Mutations in a nanobody modelled against a TerB family protein

The target is a TerB family tellurite resistance protein from Flavobacteriaceae, possibly a single domain of it.

Target sequence: MSEYLKYNISFYQNLGKLFYAIAAADKVVKAEELTKLQELIENDLLTSHIVNAESKADAQNAIINTFVWLDNDNEYNAEACYNSFVSFLDENRALFSNEINSVIMKIAGKISSSFSGQNKSELIMLAKLNLELKKQHAD

Starting nanobody, numbered sequentially along the chain: EVKLVESGGGLVQPGGSLRLSCAASGSTSSISAMGWYRQTPGKQRDLVADISRRGTTFYGDSVKGRFTISRDNTKNTVYLQMNSLKPEDTAVYYCYGLSLGSPTYWGQGTQVTVSS

All structures and effects on binding described here come from computation, and none has been measured.

S52L, in CDR2 of the starting nanobody, is predicted to be severely damaging. The serine lies against target W69 and hydrogen-bonds to target D73, whereas the mutant cannot be placed on the target reliably. Leucine has no hydroxyl and needs more room, and either difference could be responsible. The starting design remains the template for further mutations.

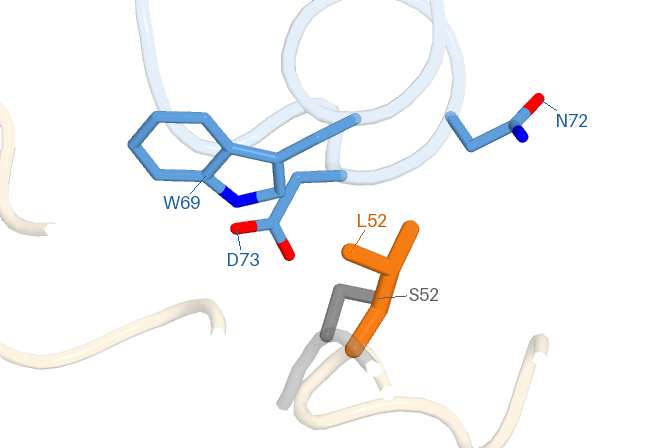
S52L beside target W69, N72 and D73, with the old side chain in gray, the new one in orange and target residues in blue. Only one of the repeated predictions is pictured each time, with dashes for its possible hydrogen bonds; the text counts only contacts that most of the models share.

The calculation strongly disfavors T56E, also in CDR2. The threonine touches target W69 and N72 and supplies another hydrogen bond to D73. No dependable complex emerges with glutamate, plausibly because it brings a negative charge close to that aspartate. The mutation is dropped.

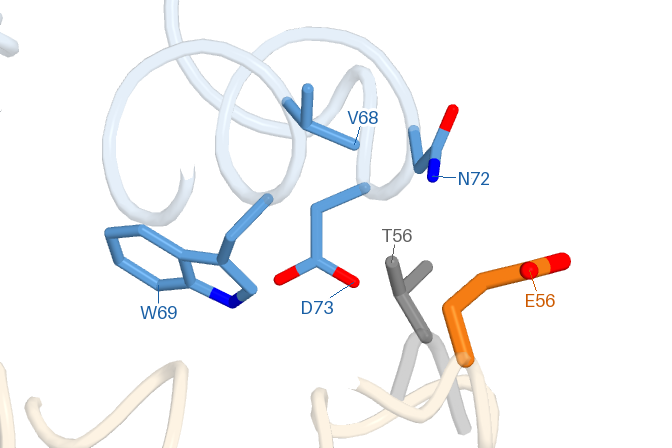
T56E with target V68, W69, N72 and D73.

L98Y, in CDR3, is predicted to be tolerated, with no clear gain. Like the leucine, the tyrosine contacts target Q13 and W69, and it also reaches K17 and hydrogen-bonds to it. Binder R54 meanwhile loses its packing against target E75, which may offset the new contacts. The template keeps leucine.

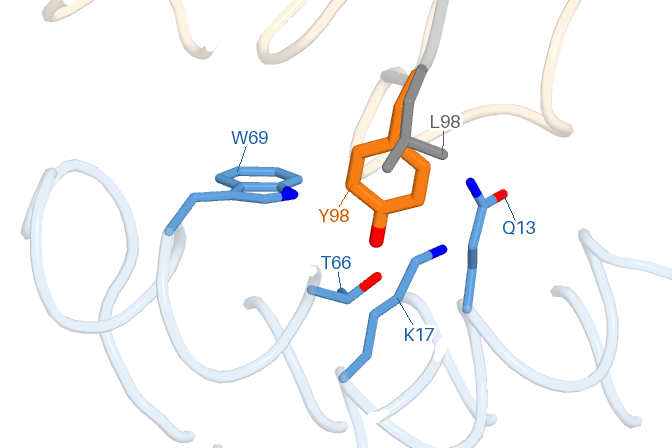
L98Y with target Q13, K17, T66 and W69.

The L98Q mutant is predicted to bind better. Glutamine preserves the packing against target Q13 and W69 and adds hydrogen bonds to Q13 and T66, although binder D50 trades its hydrogen bond to target N65 for simple contact. A slender amide seems well suited to these polar neighbors, with which neither leucine nor tyrosine forms a hydrogen bond. This mutant becomes the template.

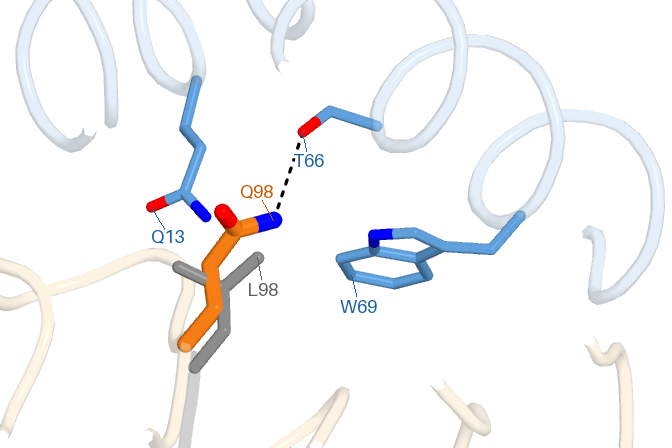
L98Q with target Q13, T66 and W69.

With S52V in CDR2, the nanobody is a much poorer predicted binder. The serine's contacts with target W69 and D73 give way to an uncertain binding mode. Valine is smaller than leucine but equally unable to donate a side-chain hydrogen bond, which suggests that the hydroxyl matters. Serine stays.

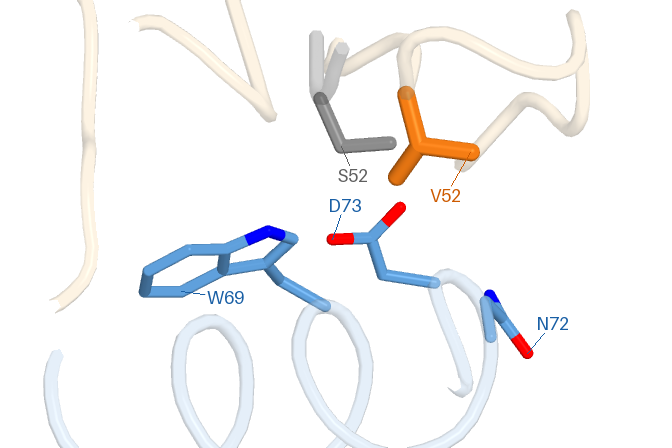
S52V with target W69, N72 and D73.

T56G and F58S, combined in CDR2, are predicted to weaken binding. Glycine gives up the threonine's hydrogen bond to target D73 and its contact with W69, and only grazes N72. Serine, replacing a ring that rests on target N65, hardly reaches N65 or V68. New contacts from framework Q44 to target E54 and S55 apparently do not compensate. The cost cannot be divided between the two mutations, and neither is kept.

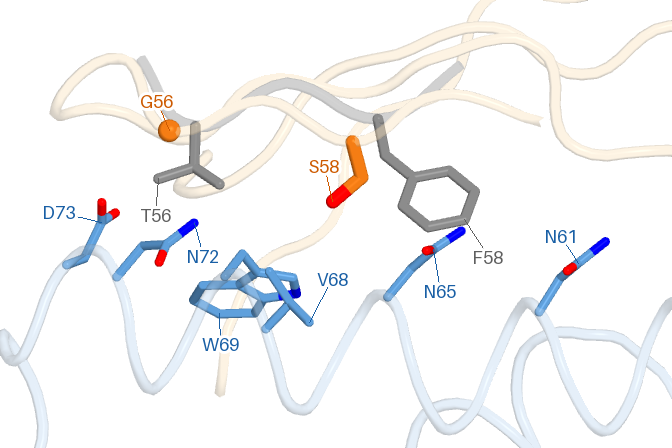
T56G and F58S with target N61, N65, V68, W69, N72 and D73.

S32D, in CDR1, is favored by the calculation. Aspartate retains the serine's contact with target W69 and its hydrogen bond to Y76, and now also packs against Y76. A carboxylate is a good acceptor for a tyrosine hydroxyl, so the gain may reflect a closer fit here. Elsewhere, binder D50 recovers its hydrogen bond to target N65, while binder R53 and R54 give up some contact with target E75 and D73, respectively. D32 enters the template.

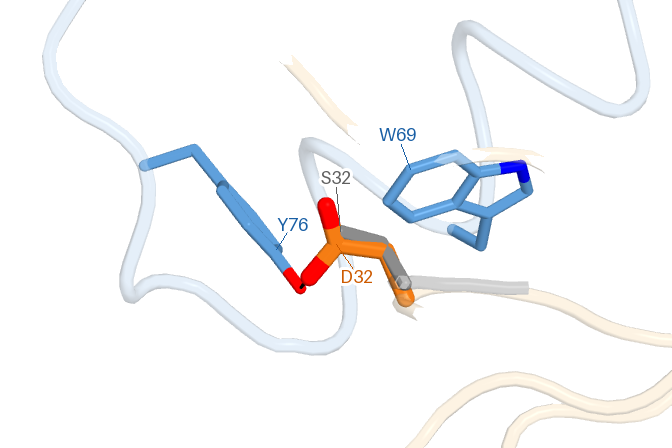
S32D with target W69 and Y76.

The CDR2 double mutant R54Q and F58G is predicted to bind far more weakly. In the template, R54 lies along target D73 and E75, with a backbone hydrogen bond to the first and a salt bridge to the second, and F58 covers target N61 and N65. The mutant has no trustworthy pose. Losing the charge, the ring or both could explain this, and the pair is discarded.

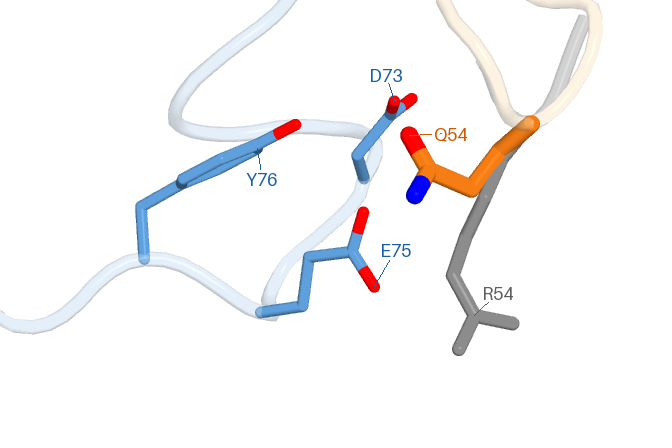
R54Q, laid onto the template's pose, with target D73, E75 and Y76.

R54V alone is predicted to be highly damaging. Valine can neither form the salt bridge to target E75 nor match the arginine's reach across D73 and E75, and the modelled complex becomes unreliable. This acidic patch appears to prefer a long, positively charged partner, and the template retains arginine.

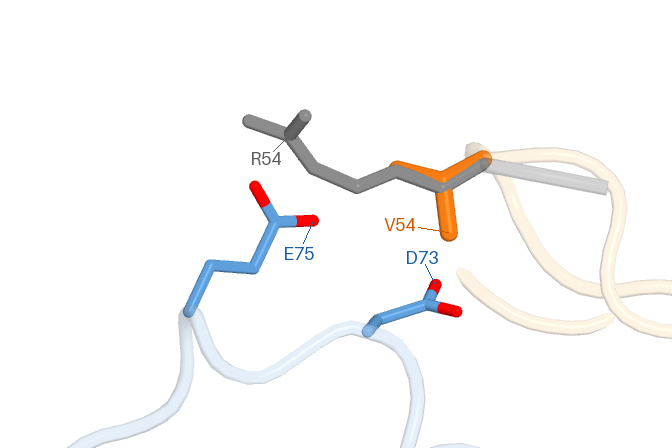
R54V, laid onto the template's pose, with target D73 and E75.

D32Y, in CDR1, gives a poorer predicted binder. The ring spreads over target K17, W69, L70 and Y76 but lacks the aspartate's hydrogen bond to Y76. Binder L47 and D50 also lose interactions with target N65, and framework D46 approaches the similarly charged target D58. The bulkier side chain may shift the nanobody at a cost that the extra packing does not repay. Aspartate is retained.

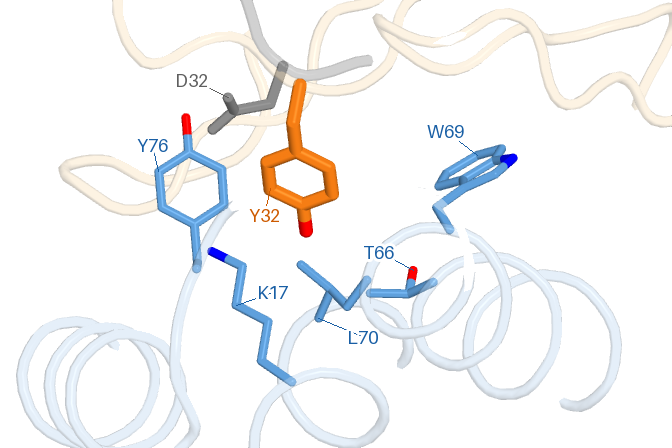
D32Y with target K17, T66, W69, L70 and Y76.

S99W, in CDR3, leaves predicted binding essentially unchanged. Both side chains merely brush target K17, so the large indole adds almost nothing to the interface. Binder F58 loses contact with target N61, and binder T104 loses a hydrogen bond to target S10, without evident penalty. The mutation is not adopted.

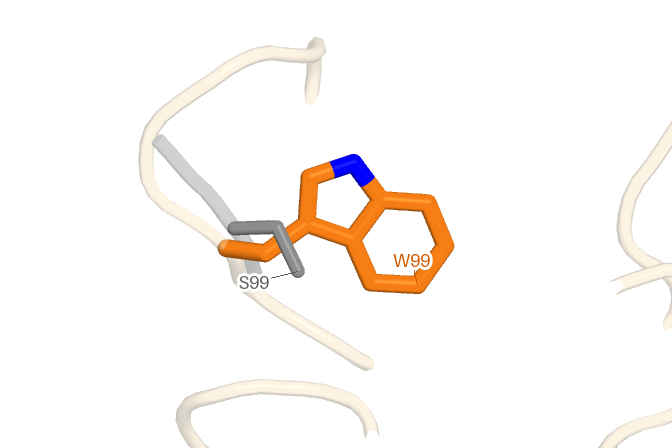
S99W, with no target residue near enough to be drawn.

L100K with G101R, both in CDR3, is strongly disfavored by the calculation. The leucine nestles among target K17, Y76, A80, C81 and S84, while the glycine only skims S84. No credible pose is found for the mutant. Placing positive charges at a partly hydrophobic site next to target K17 is a likely cause, though the two effects are not separated. The template is unchanged.

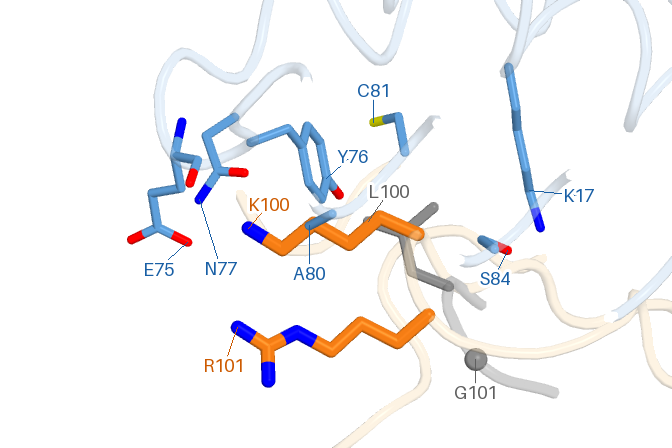
L100K and G101R with target K17, E75, Y76, N77, A80, C81 and S84.

The mutant combining R54G in CDR2 with Q98F in CDR3 is predicted to bind worse. Glycine keeps the backbone hydrogen bond to target D73 but forfeits the arginine's packing and its salt bridge to E75. Phenylalanine contacts target Q13, K17 and W69 without the glutamine's hydrogen bond to T66. Either loss may contribute, and the contacts do not explain why the decline is milder than with R54V. Neither mutation is carried forward.

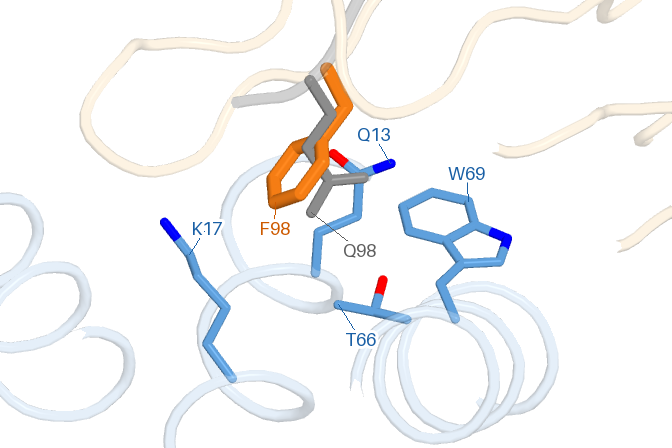
Q98F with target Q13, K17, T66 and W69.

S52H, in CDR2, is predicted to bind much worse. Histidine touches target W69 and D73 but does not reproduce the serine's hydrogen bond to D73. Nearby, binder R54 loses its backbone hydrogen bond to D73, and binder T56 loses contact with W69. Taken with leucine and valine, this suggests that the position needs a hydrogen-bond donor that is also small. Serine again remains.

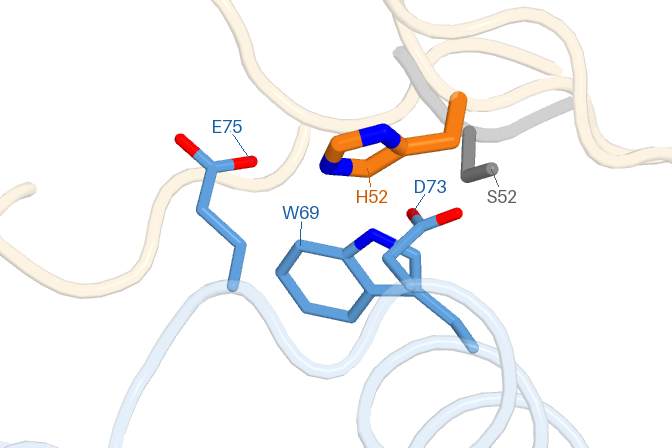
S52H with target W69, D73 and E75.

A33P, in CDR1, is predicted to be advantageous. Proline rests against target W69, as alanine does. The contacts do not account for the gain, since binder D32 loses its interactions with target Y76 and nears the negative D73, and binder S52 loses its packing with W69. Proline may stiffen the loop in a useful shape, but this is conjecture. The mutant becomes the template.

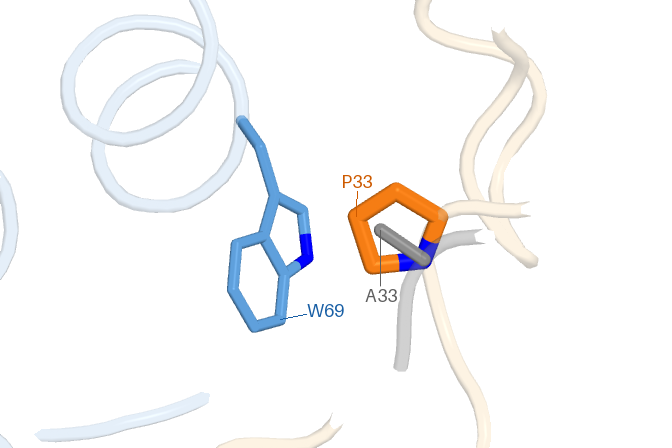
A33P with target W69.

P33M in CDR1, together with L100I in CDR3, is predicted to bind more tightly. Methionine maintains the contact with target W69. Isoleucine keeps the leucine's packing with target K17, Y76 and S84 and exchanges A80 and C81 for W69 and L70, while the backbone hydrogen bonds to K17 and S84 are lost. Binder D32 regains target Y76 and binder R53 forms a salt bridge to target E75, although binder L47 and D50 lose interactions with target N65. Better hydrophobic packing around W69 may contribute, but neither mutation can be credited alone. Both are kept.

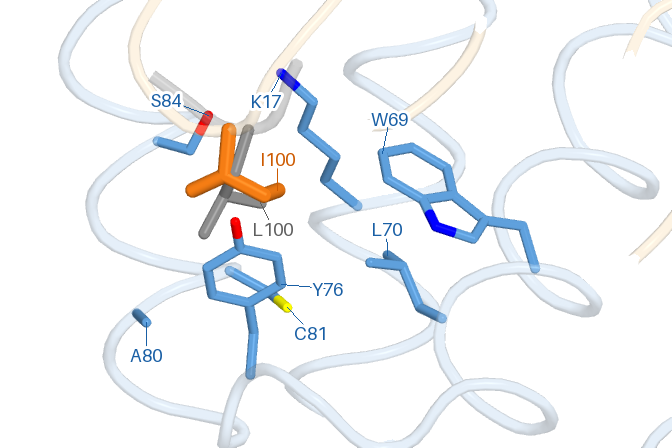
L100I with target K17, W69, L70, Y76, A80, C81 and S84.

This last mutant, carrying S32D, A33M, L98Q and L100I, is the best design overall. It is a far better predicted binder than the starting nanobody, and its interface is modelled with confidence.

Final sequence: EVKLVESGGGLVQPGGSLRLSCAASGSTSSIDMMGWYRQTPGKQRDLVADISRRGTTFYGDSVKGRFTISRDNTKNTVYLQMNSLKPEDTAVYYCYGQSIGSPTYWGQGTQVTVSS

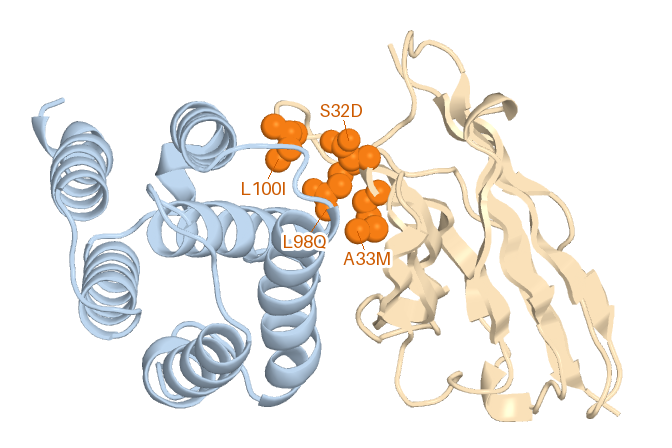
The final complex, with the target in pale blue, the binder in pale orange and side chains that differ from the start as orange spheres.

The predictions favor a binder that surrounds target W69 and complements the acidic D73 and E75 beside it. In CDR2, this means a small hydroxyl at 52 and threonine at 56, both bonding to target D73, with arginines at 53 and 54 facing E75. Binder F58 covers target N65, V68 and W69, though it is never varied alone. In CDR1, aspartate suits position 32 beside target Y76, and proline or methionine is accommodated at 33 against W69. In CDR3, glutamine is preferred at 98, near target Q13, although its bond to T66 is absent from the final model. Position 100 appears to suit a branched hydrophobic residue next to target K17 and Y76.

The calculations argue against enlarging binder position 52, placing an acid at 56, removing the arginine at 54, shrinking 56 and 58 together, or making both 100 and 101 basic. Aromatic replacements bring no predicted benefit at 32, 98 or 99, even where they touch more of the target.